The target was the IstB domain-containing protein ATP-binding protein from Calderihabitans maritimus.

Target sequence, possibly a single domain of the protein: MGTGKTHLAIALGIRACTEGKTVRFYRCLDLVNFLLESHRQGQLGKAMDALKKADLLIIDEPGFVPLHRDGAALLFNVVAQAYERQSIIVTSNLQFGK

Starting minibinder sequence: SKYYARLPIANGIGEDGKEGPVLFMFIFDEDDYLVNLLPINVEGMSVDEAVEKAREELKENGYDDEDDLQALLDAAYEFLSQ

Folding the sequences together gives this model.
Amino acid sequence: MGTGKTHLAIALGIRACTEGKTVRFYRCLDLVNFLLESHRQGQLGKAMDALKKADLLIIDEPGFVPLHRDGAALLFNVVAQAYERQSIIVTSNLQFGK
Amino acid sequence: SKYYARLPIANGIGEDGKEGPVLFMFIFDEDDYLVNLLPINVEGMSVDEAVEKAREELKENGYDDEDDLQALLDAAYEFLSQ
């Protein structure tokens, strides 16, 4: 089920694309699992570099499933590396589920 | 406190479609699981104003234990004051 925040994030992503910006949308758990697997394969640097290329990253539902410290650290680094170079939208609907 | 925070800041897009500085509060439990990620737009705010906004957001998201709130807000204050 999509939420209003997810729908808004997709609309913002479409607007950015019409302005010529590169946008990538990720379900948070899928992104983290991809990064963990990339790390296991010795490809984390390449994966992180690919993420840096987008102008806008949309990360959907980041707190829905608790992430152990290794996955959380990778997600933290995605957000931290965006400082001064990328925009990030995070869509969280955890107000009832923490 | 049952929780602690780590906090990057990056440019984000709020519900009005405008970009601005967003404090991304990573909230961990005692077992080092990330249990929540709260984006808090802090554009144009002093440190004290940003911490108060973080308090409001934390309470809205169910963080109402005073020891938990203080620990999370201390982390935000420390980060924003550097």
């Amino acid at each position: 089920m999509g939420t209003g925040k997810t729908h808004l994030a997709i609309a913002l992503g479409i607007r950015a694309c019409t302005e010529g910006k590169t946008v990538r949308f990720y379900r948070c758990l899928d992104l983290v699992n991809f990064l963990l697997e990339s790390h296991r394969q010795g490809q984390l640097g390449k994966a992180m570099d690919a993420l840096k290329k987008a102008d806008l990253l949309i990360i959907d539902e980041p707190g829905f499933v608790p992430l152990h410290r290794d996955g959380a650290a990778l997600l933290f680094n995605v957000v931290a590396q965006a400082y001064e170079r990328q925009s990030i939208i995070v869509t969280s609907n955890l107000q009832f589920g923490k | 406190s049952k929780y602690y925070a780590r906090l990057p800041i990056a440019n984000g897009i709020g519900e009005d479609g405008k970009e601005g500085p967003v404090l991304f509060m990573f909230i961990f439990d005692e077992d080092d699981y990330l249990v929540n990620l709260l984006p808090i737009n802090v554009e144009g705010m002093s440190v004290d104003e940003a911490v108060e906004k973080a308090r409001e957001e934390l309470k809205e998201n169910g963080y109402d234990d005073e020891d938990d709130l203080q620990a999370l807000l201390d982390a935000a204050y420390e980060f924003l004051s550097q």

All structures and binding effects described here were predicted by computation, and none was measured in a laboratory.

The first mutant carried p.Tyr63Phe, and the predicted outcome for binding was essentially no change. Neither ring made steady contact with the target from this binder loop, so the hydroxyl apparently had no interface role to lose. The starting design remained the current lead.

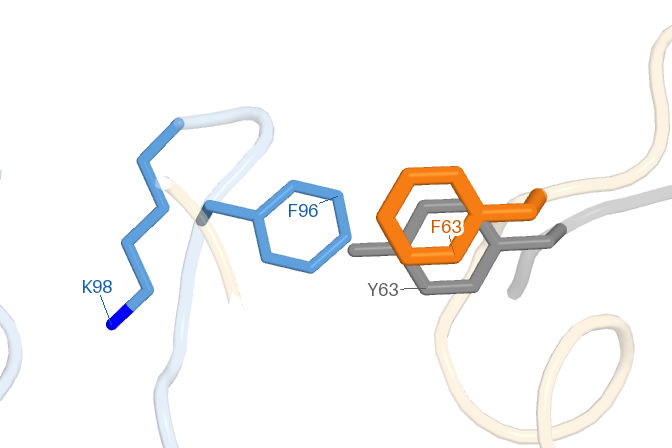
Close-up of p.Tyr63Phe, with the old side chain in gray, the new one in orange, and target Phe96 and Lys98 in blue. These views use one predicted model apiece and draw its polar contacts as dashes; a bond that most other predictions lack is treated as absent in the text.

Against the current lead, the p.Arg6Pro mutant lost heavily on predicted affinity. Arg6, in the binder's first strand, had rested against target Phe76, whereas proline found no lasting partner. Binder Val35 also lost contact with target Pro66. Proline lacks both arginine's reach and a backbone amide hydrogen, so it may have disturbed the strand while uncovering the target's ring.

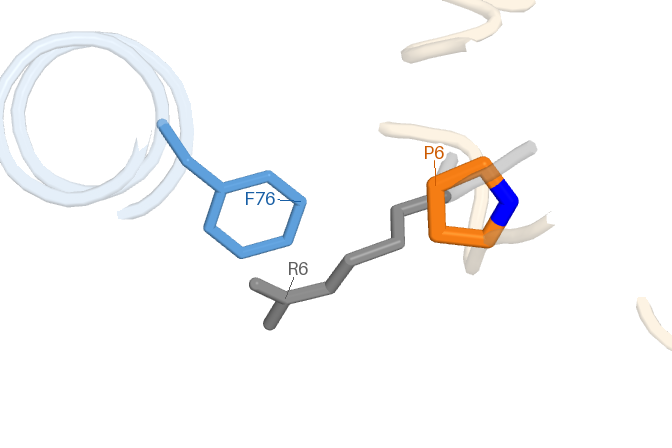
Close-up of p.Arg6Pro with target Phe76.

When p.Phe26Tyr was introduced into the current lead, modelled binding declined sharply. Phe26, in the binder's third strand, had nestled against target Leu75, Phe76 and Val79. Tyrosine added a hydrogen bond to the Leu75 backbone but lost Val79, while binder Pro8 and Ile13 parted from target Val79 and Leu12, respectively. The new bond probably could not repay the cost of fitting a hydroxyl into this hydrophobic patch.

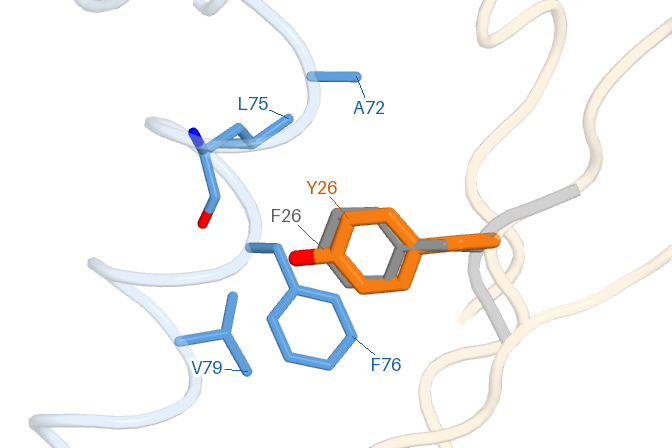
Close-up of p.Phe26Tyr with target Ala72, Leu75, Phe76 and Val79.

Introduced into the current lead, p.Glu19Ser produced no net change in computed binding and was not kept. Glu19, in the binder's third strand, had formed a hydrogen bond with target Ser87, while the shorter serine made no consistent contact. That bond therefore appeared dispensable.

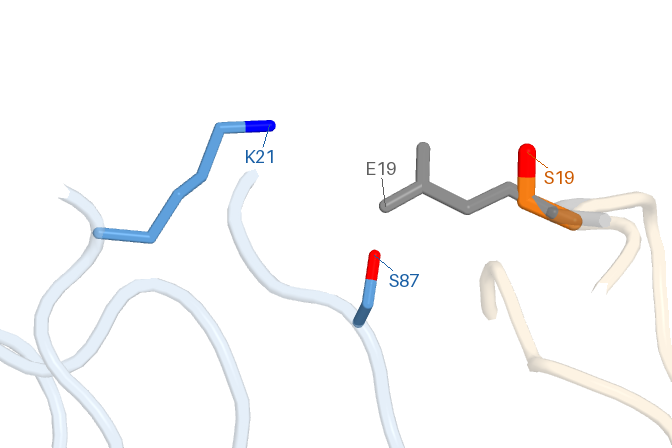
Close-up of p.Glu19Ser with target Lys21 and Ser87.

For p.Phe26Val, binding was expected to fall steeply. The mutant could not be placed reliably on the target, leaving no new contacts to interpret. Valine was presumably too short to span target Leu75, Phe76 and Val79. Together with the tyrosine result, this suggested that the position needed both bulk and a fully nonpolar side chain.

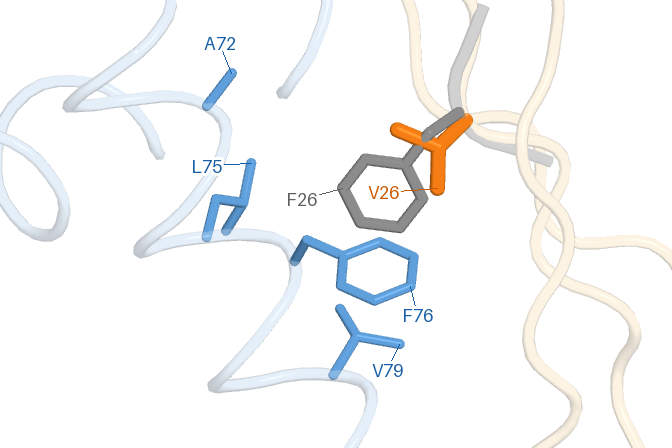
Close-up of p.Phe26Val with target Ala72, Leu75, Phe76 and Val79.

When the binder took on p.Asp32Ile, the result was a large predicted loss of binding. Asp32, in the binder's fourth strand, had lain against target Arg69 and formed a salt bridge with it. Isoleucine cannot pair with that positive charge, a plausible cause of the loss, although the mutant's bound arrangement was too uncertain to confirm it.

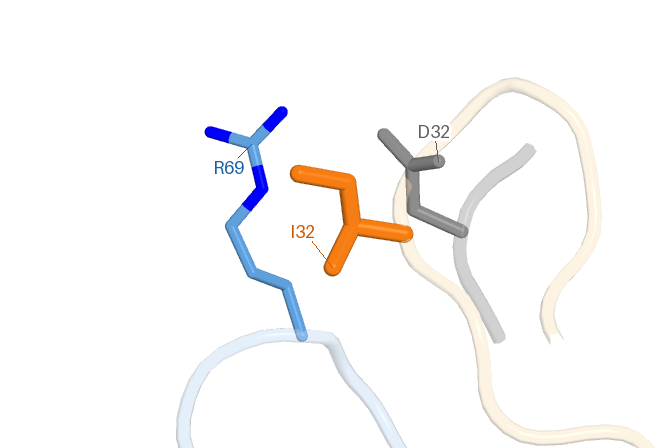
Close-up of p.Asp32Ile with target Arg69.

The replacement p.Asn11Leu was made in the binder's second strand, and the computed outcome was a decline in binding. The main-chain hydrogen bond with target Ile88 survived, but leucine could not reproduce asparagine's bond to target Ser87. Binder Asn36 also slipped off target Leu94. A polar side chain seemed better suited to this spot beside the paired backbones.

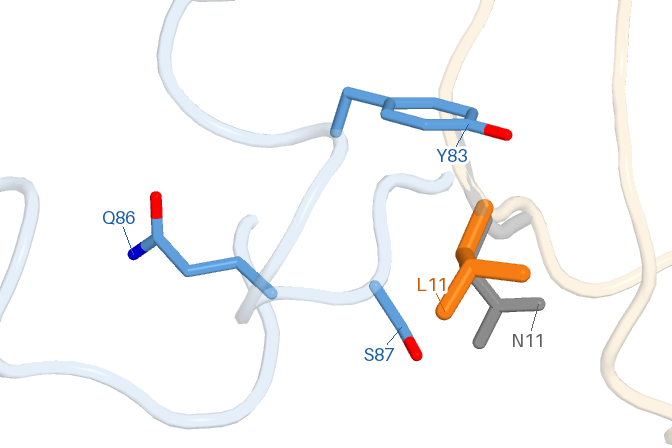
Close-up of p.Asn11Leu with target Tyr83, Gln86 and Ser87.

Against the current lead, the p.Gly17Leu mutant won on predicted affinity. Gly17, in the binder's third strand, had only grazed target Leu12 and Arg15, whereas leucine settled against Leu8 in a target helix. Burying nonpolar surface where there had been no side chain likely explained the gain. This mutant became the current lead.

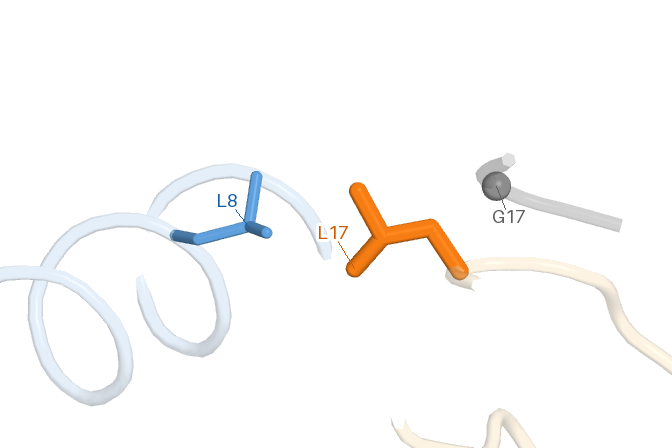
Close-up of p.Gly17Leu with target Leu8, the old binder laid onto the new pose.

When p.Asn36Lys was introduced into the current lead, modelled binding held steady. In that lead, Asn36 of the binder's fourth strand only brushed target Phe64 and Gln95. Lysine leaned on target Leu94, presumably through its hydrocarbon stem, but the contact brought no clear benefit and the replacement was dropped.

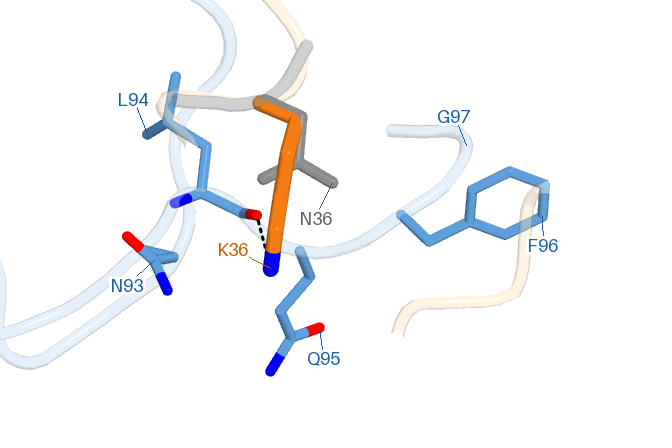
Close-up of p.Asn36Lys with target Asn93, Leu94, Gln95, Phe96 and Gly97.

Placed in the current lead, p.Val35Ile produced little change in predicted binding and was not retained. Val35, in the binder's fourth strand, had sat against target Pro66, while isoleucine only skimmed Pro66 and nearby Phe64. The position seemed to tolerate a looser fit.

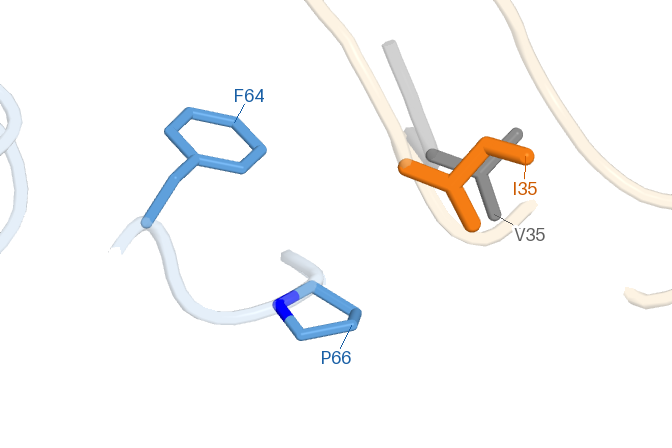
Close-up of p.Val35Ile with target Phe64 and Pro66.

For p.Ile13Val, binding was expected to hold, and the current lead stayed as it was. In the binder's second strand, valine preserved the backbone hydrogen bond with target Ile88 and the contact with target Ile89, but no longer reached target Leu12. Touching Leu12 from here apparently mattered little.

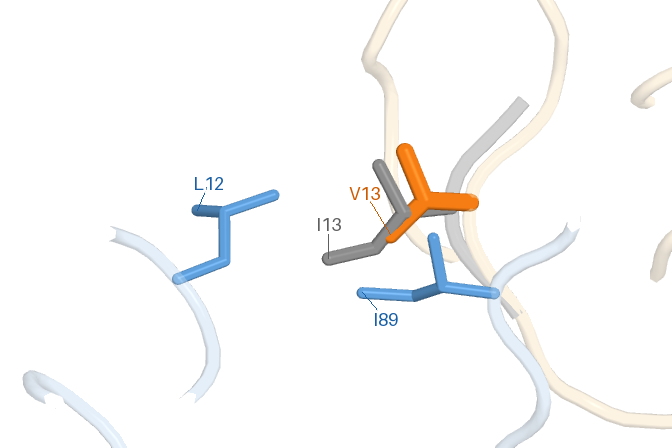
Close-up of p.Ile13Val with target Leu12 and Ile89.

Once the binder took on p.Pro8Phe, the result was a severe loss of computed binding. Pro8, in a binder loop, had fitted against target Phe76, Val79 and Ala80. Phenylalanine kept these partners and added target Tyr83, but the binder shifted. Its Leu37 gained target Pro62, while its Ile9 and Ala10 lost target Tyr83 and Ala82, respectively. The larger ring probably pushed the start of the second strand out of place.

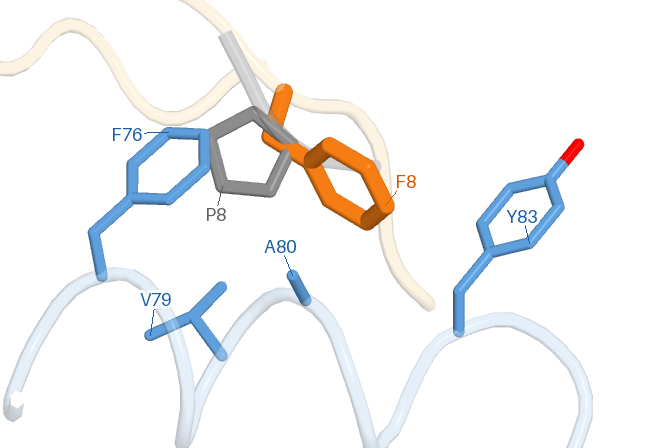
Close-up of p.Pro8Phe with target Phe76, Val79, Ala80 and Tyr83.

The replacement p.Glu15Ser was made in a binder loop, and the predicted outcome was an improvement in binding. Glutamate had scarcely reached target Gln95, whereas serine formed a backbone-to-backbone hydrogen bond with it. Because that bond did not use the hydroxyl, the smaller side chain may simply have let the loop approach more closely. This mutant, which also carried p.Gly17Leu, became the current lead.

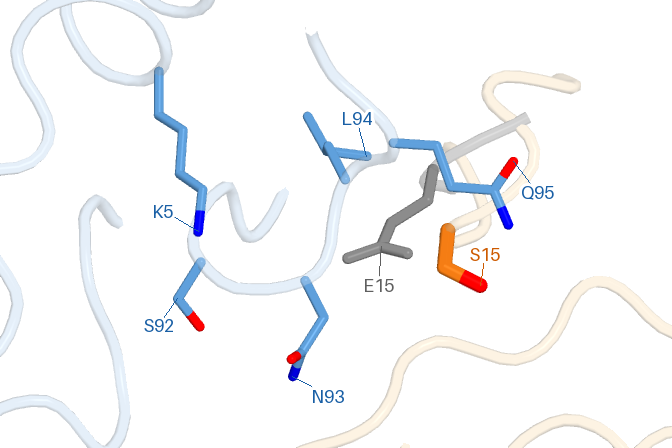
Close-up of p.Glu15Ser with target Lys5, Ser92, Asn93, Leu94 and Gln95.

Against the current lead, the p.Phe24Val mutant lost by a wide margin on modelled affinity. Phe24, in the binder's third strand, had bridged target Val79 on a helix and target Ile88 and Val90 on a strand. Valine reached only Val79. Binder Ala10 also traded target Ala82 for Ile88, and binder Ile13 lost target Leu12. Removing the ring likely left a hollow in the hydrophobic center of the interface.

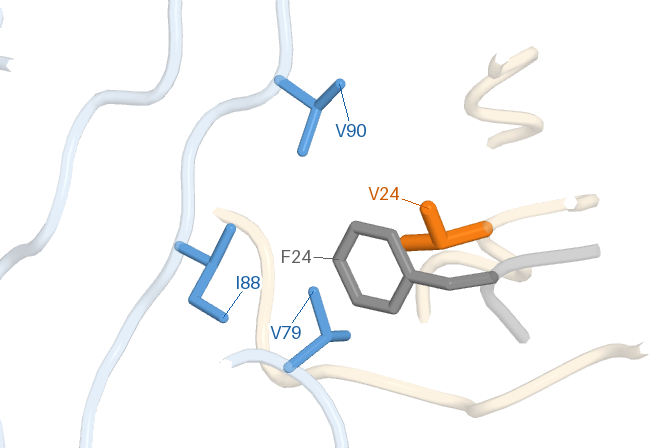
Close-up of p.Phe24Val with target Val79, Ile88 and Val90.

When p.Leu17Asn was introduced into the current lead, predicted binding declined. In this lead, binder Leu17 lay against target Leu94, while asparagine met target Leu8 instead. Since leucine had outperformed both glycine and asparagine, its advantage seemed to come from nonpolar bulk among the target's leucines, with contact alone being insufficient.

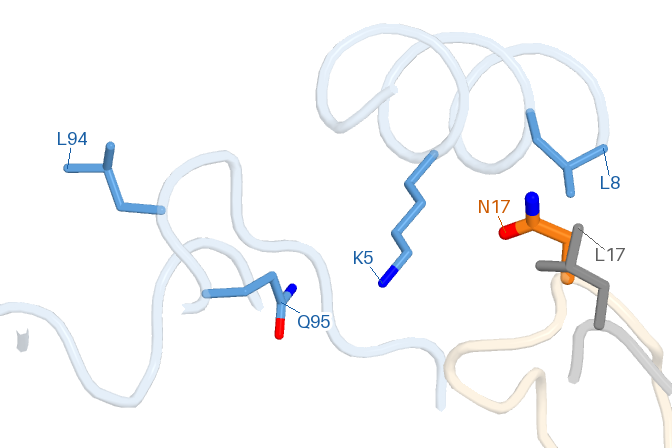
Close-up of p.Leu17Asn with target Lys5, Leu8, Leu94 and Gln95.

Introduced into the current lead, p.Pro39Leu produced a loss in computed binding. Pro39, in the binder's fourth strand, had made only glancing contact with target Val90 and Asn93, and leucine engaged Val90 more fully. The contacts did not explain the loss, although proline may have helped hold the local backbone in shape.

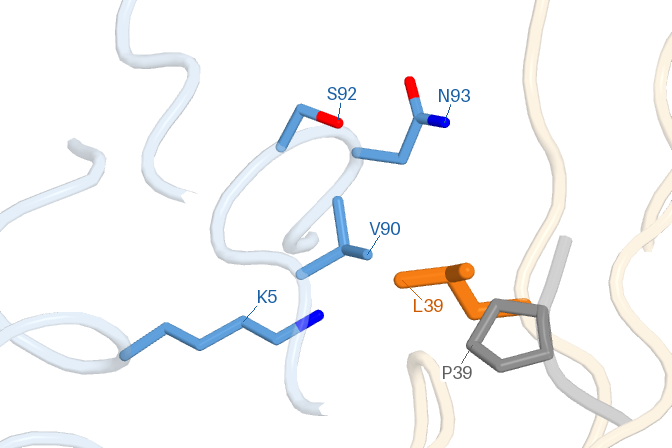
Close-up of p.Pro39Leu with target Lys5, Val90, Ser92 and Asn93.

For p.Met45Lys, binding was expected to stay about level, and the replacement was not adopted. Neither side chain engaged the target consistently from this binder loop, so the added charge was probably too remote to matter.

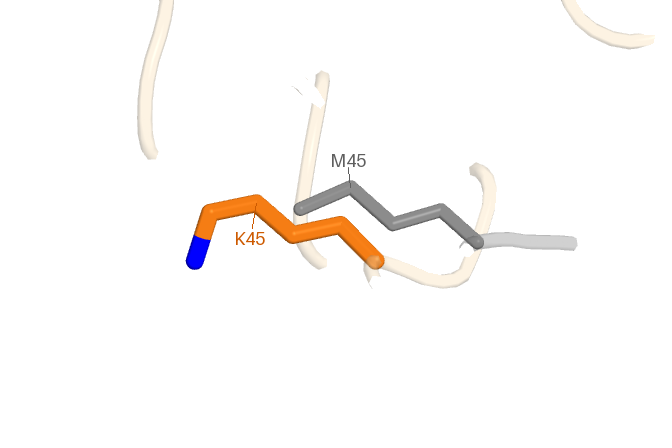
Close-up of p.Met45Lys, with no target residue near enough to be drawn.

The best design overall combined p.Gly17Leu and p.Glu15Ser. It was predicted to bind far better than the starting design, and its interface was modelled with confidence.

Final minibinder sequence: SKYYARLPIANGIGSDLKEGPVLFMFIFDEDDYLVNLLPINVEGMSVDEAVEKAREELKENGYDDEDDLQALLDAAYEFLSQ

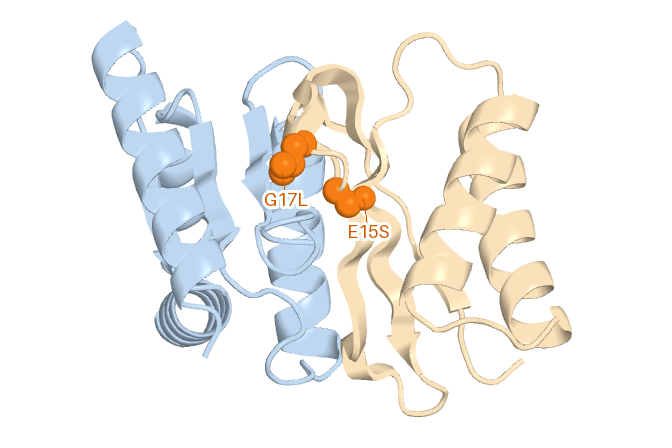
The whole final complex, with the target in pale blue, the binder in pale orange, and the side chains changed by p.Glu15Ser and p.Gly17Leu as orange spheres.

Taken together, the predictions favored a binder that covered the target's hydrophobic surface at Leu75, Phe76, Val79, Ile88 and Val90 with large nonpolar rings at binder positions 24 and 26. Beside these, they favored compact Pro8 and long Arg6 on the binder, both against target Phe76, and an acidic residue at binder position 32 opposite target Arg69. Backbone hydrogen bonds framed this core, joining binder Asn11, Ser15, Asp32 and Leu34 to target Ile88, Gln95, Arg69 and Leu67, respectively. The predicted gains came from a small residue at binder position 15 and a hydrophobic one at 17. Polar asparagine was preferred to leucine at binder position 11, although its bond to target Ser87 was absent from the final model.

The predictions argued against shrinking binder Phe24 or Phe26, adding a hydroxyl at 26, putting proline at 6, swapping the charge at 32 for a hydrophobic group, making 17 polar, or replacing the prolines at 8 and 39 with bulkier residues. The replacements tried at binder positions 13, 19, 35, 36, 45 and 63 made little difference. New contacts were favored only where the binder had previously made little contact and the hydrophobic core and salt bridge were left in place, and even there an added contact did not guarantee a predicted gain.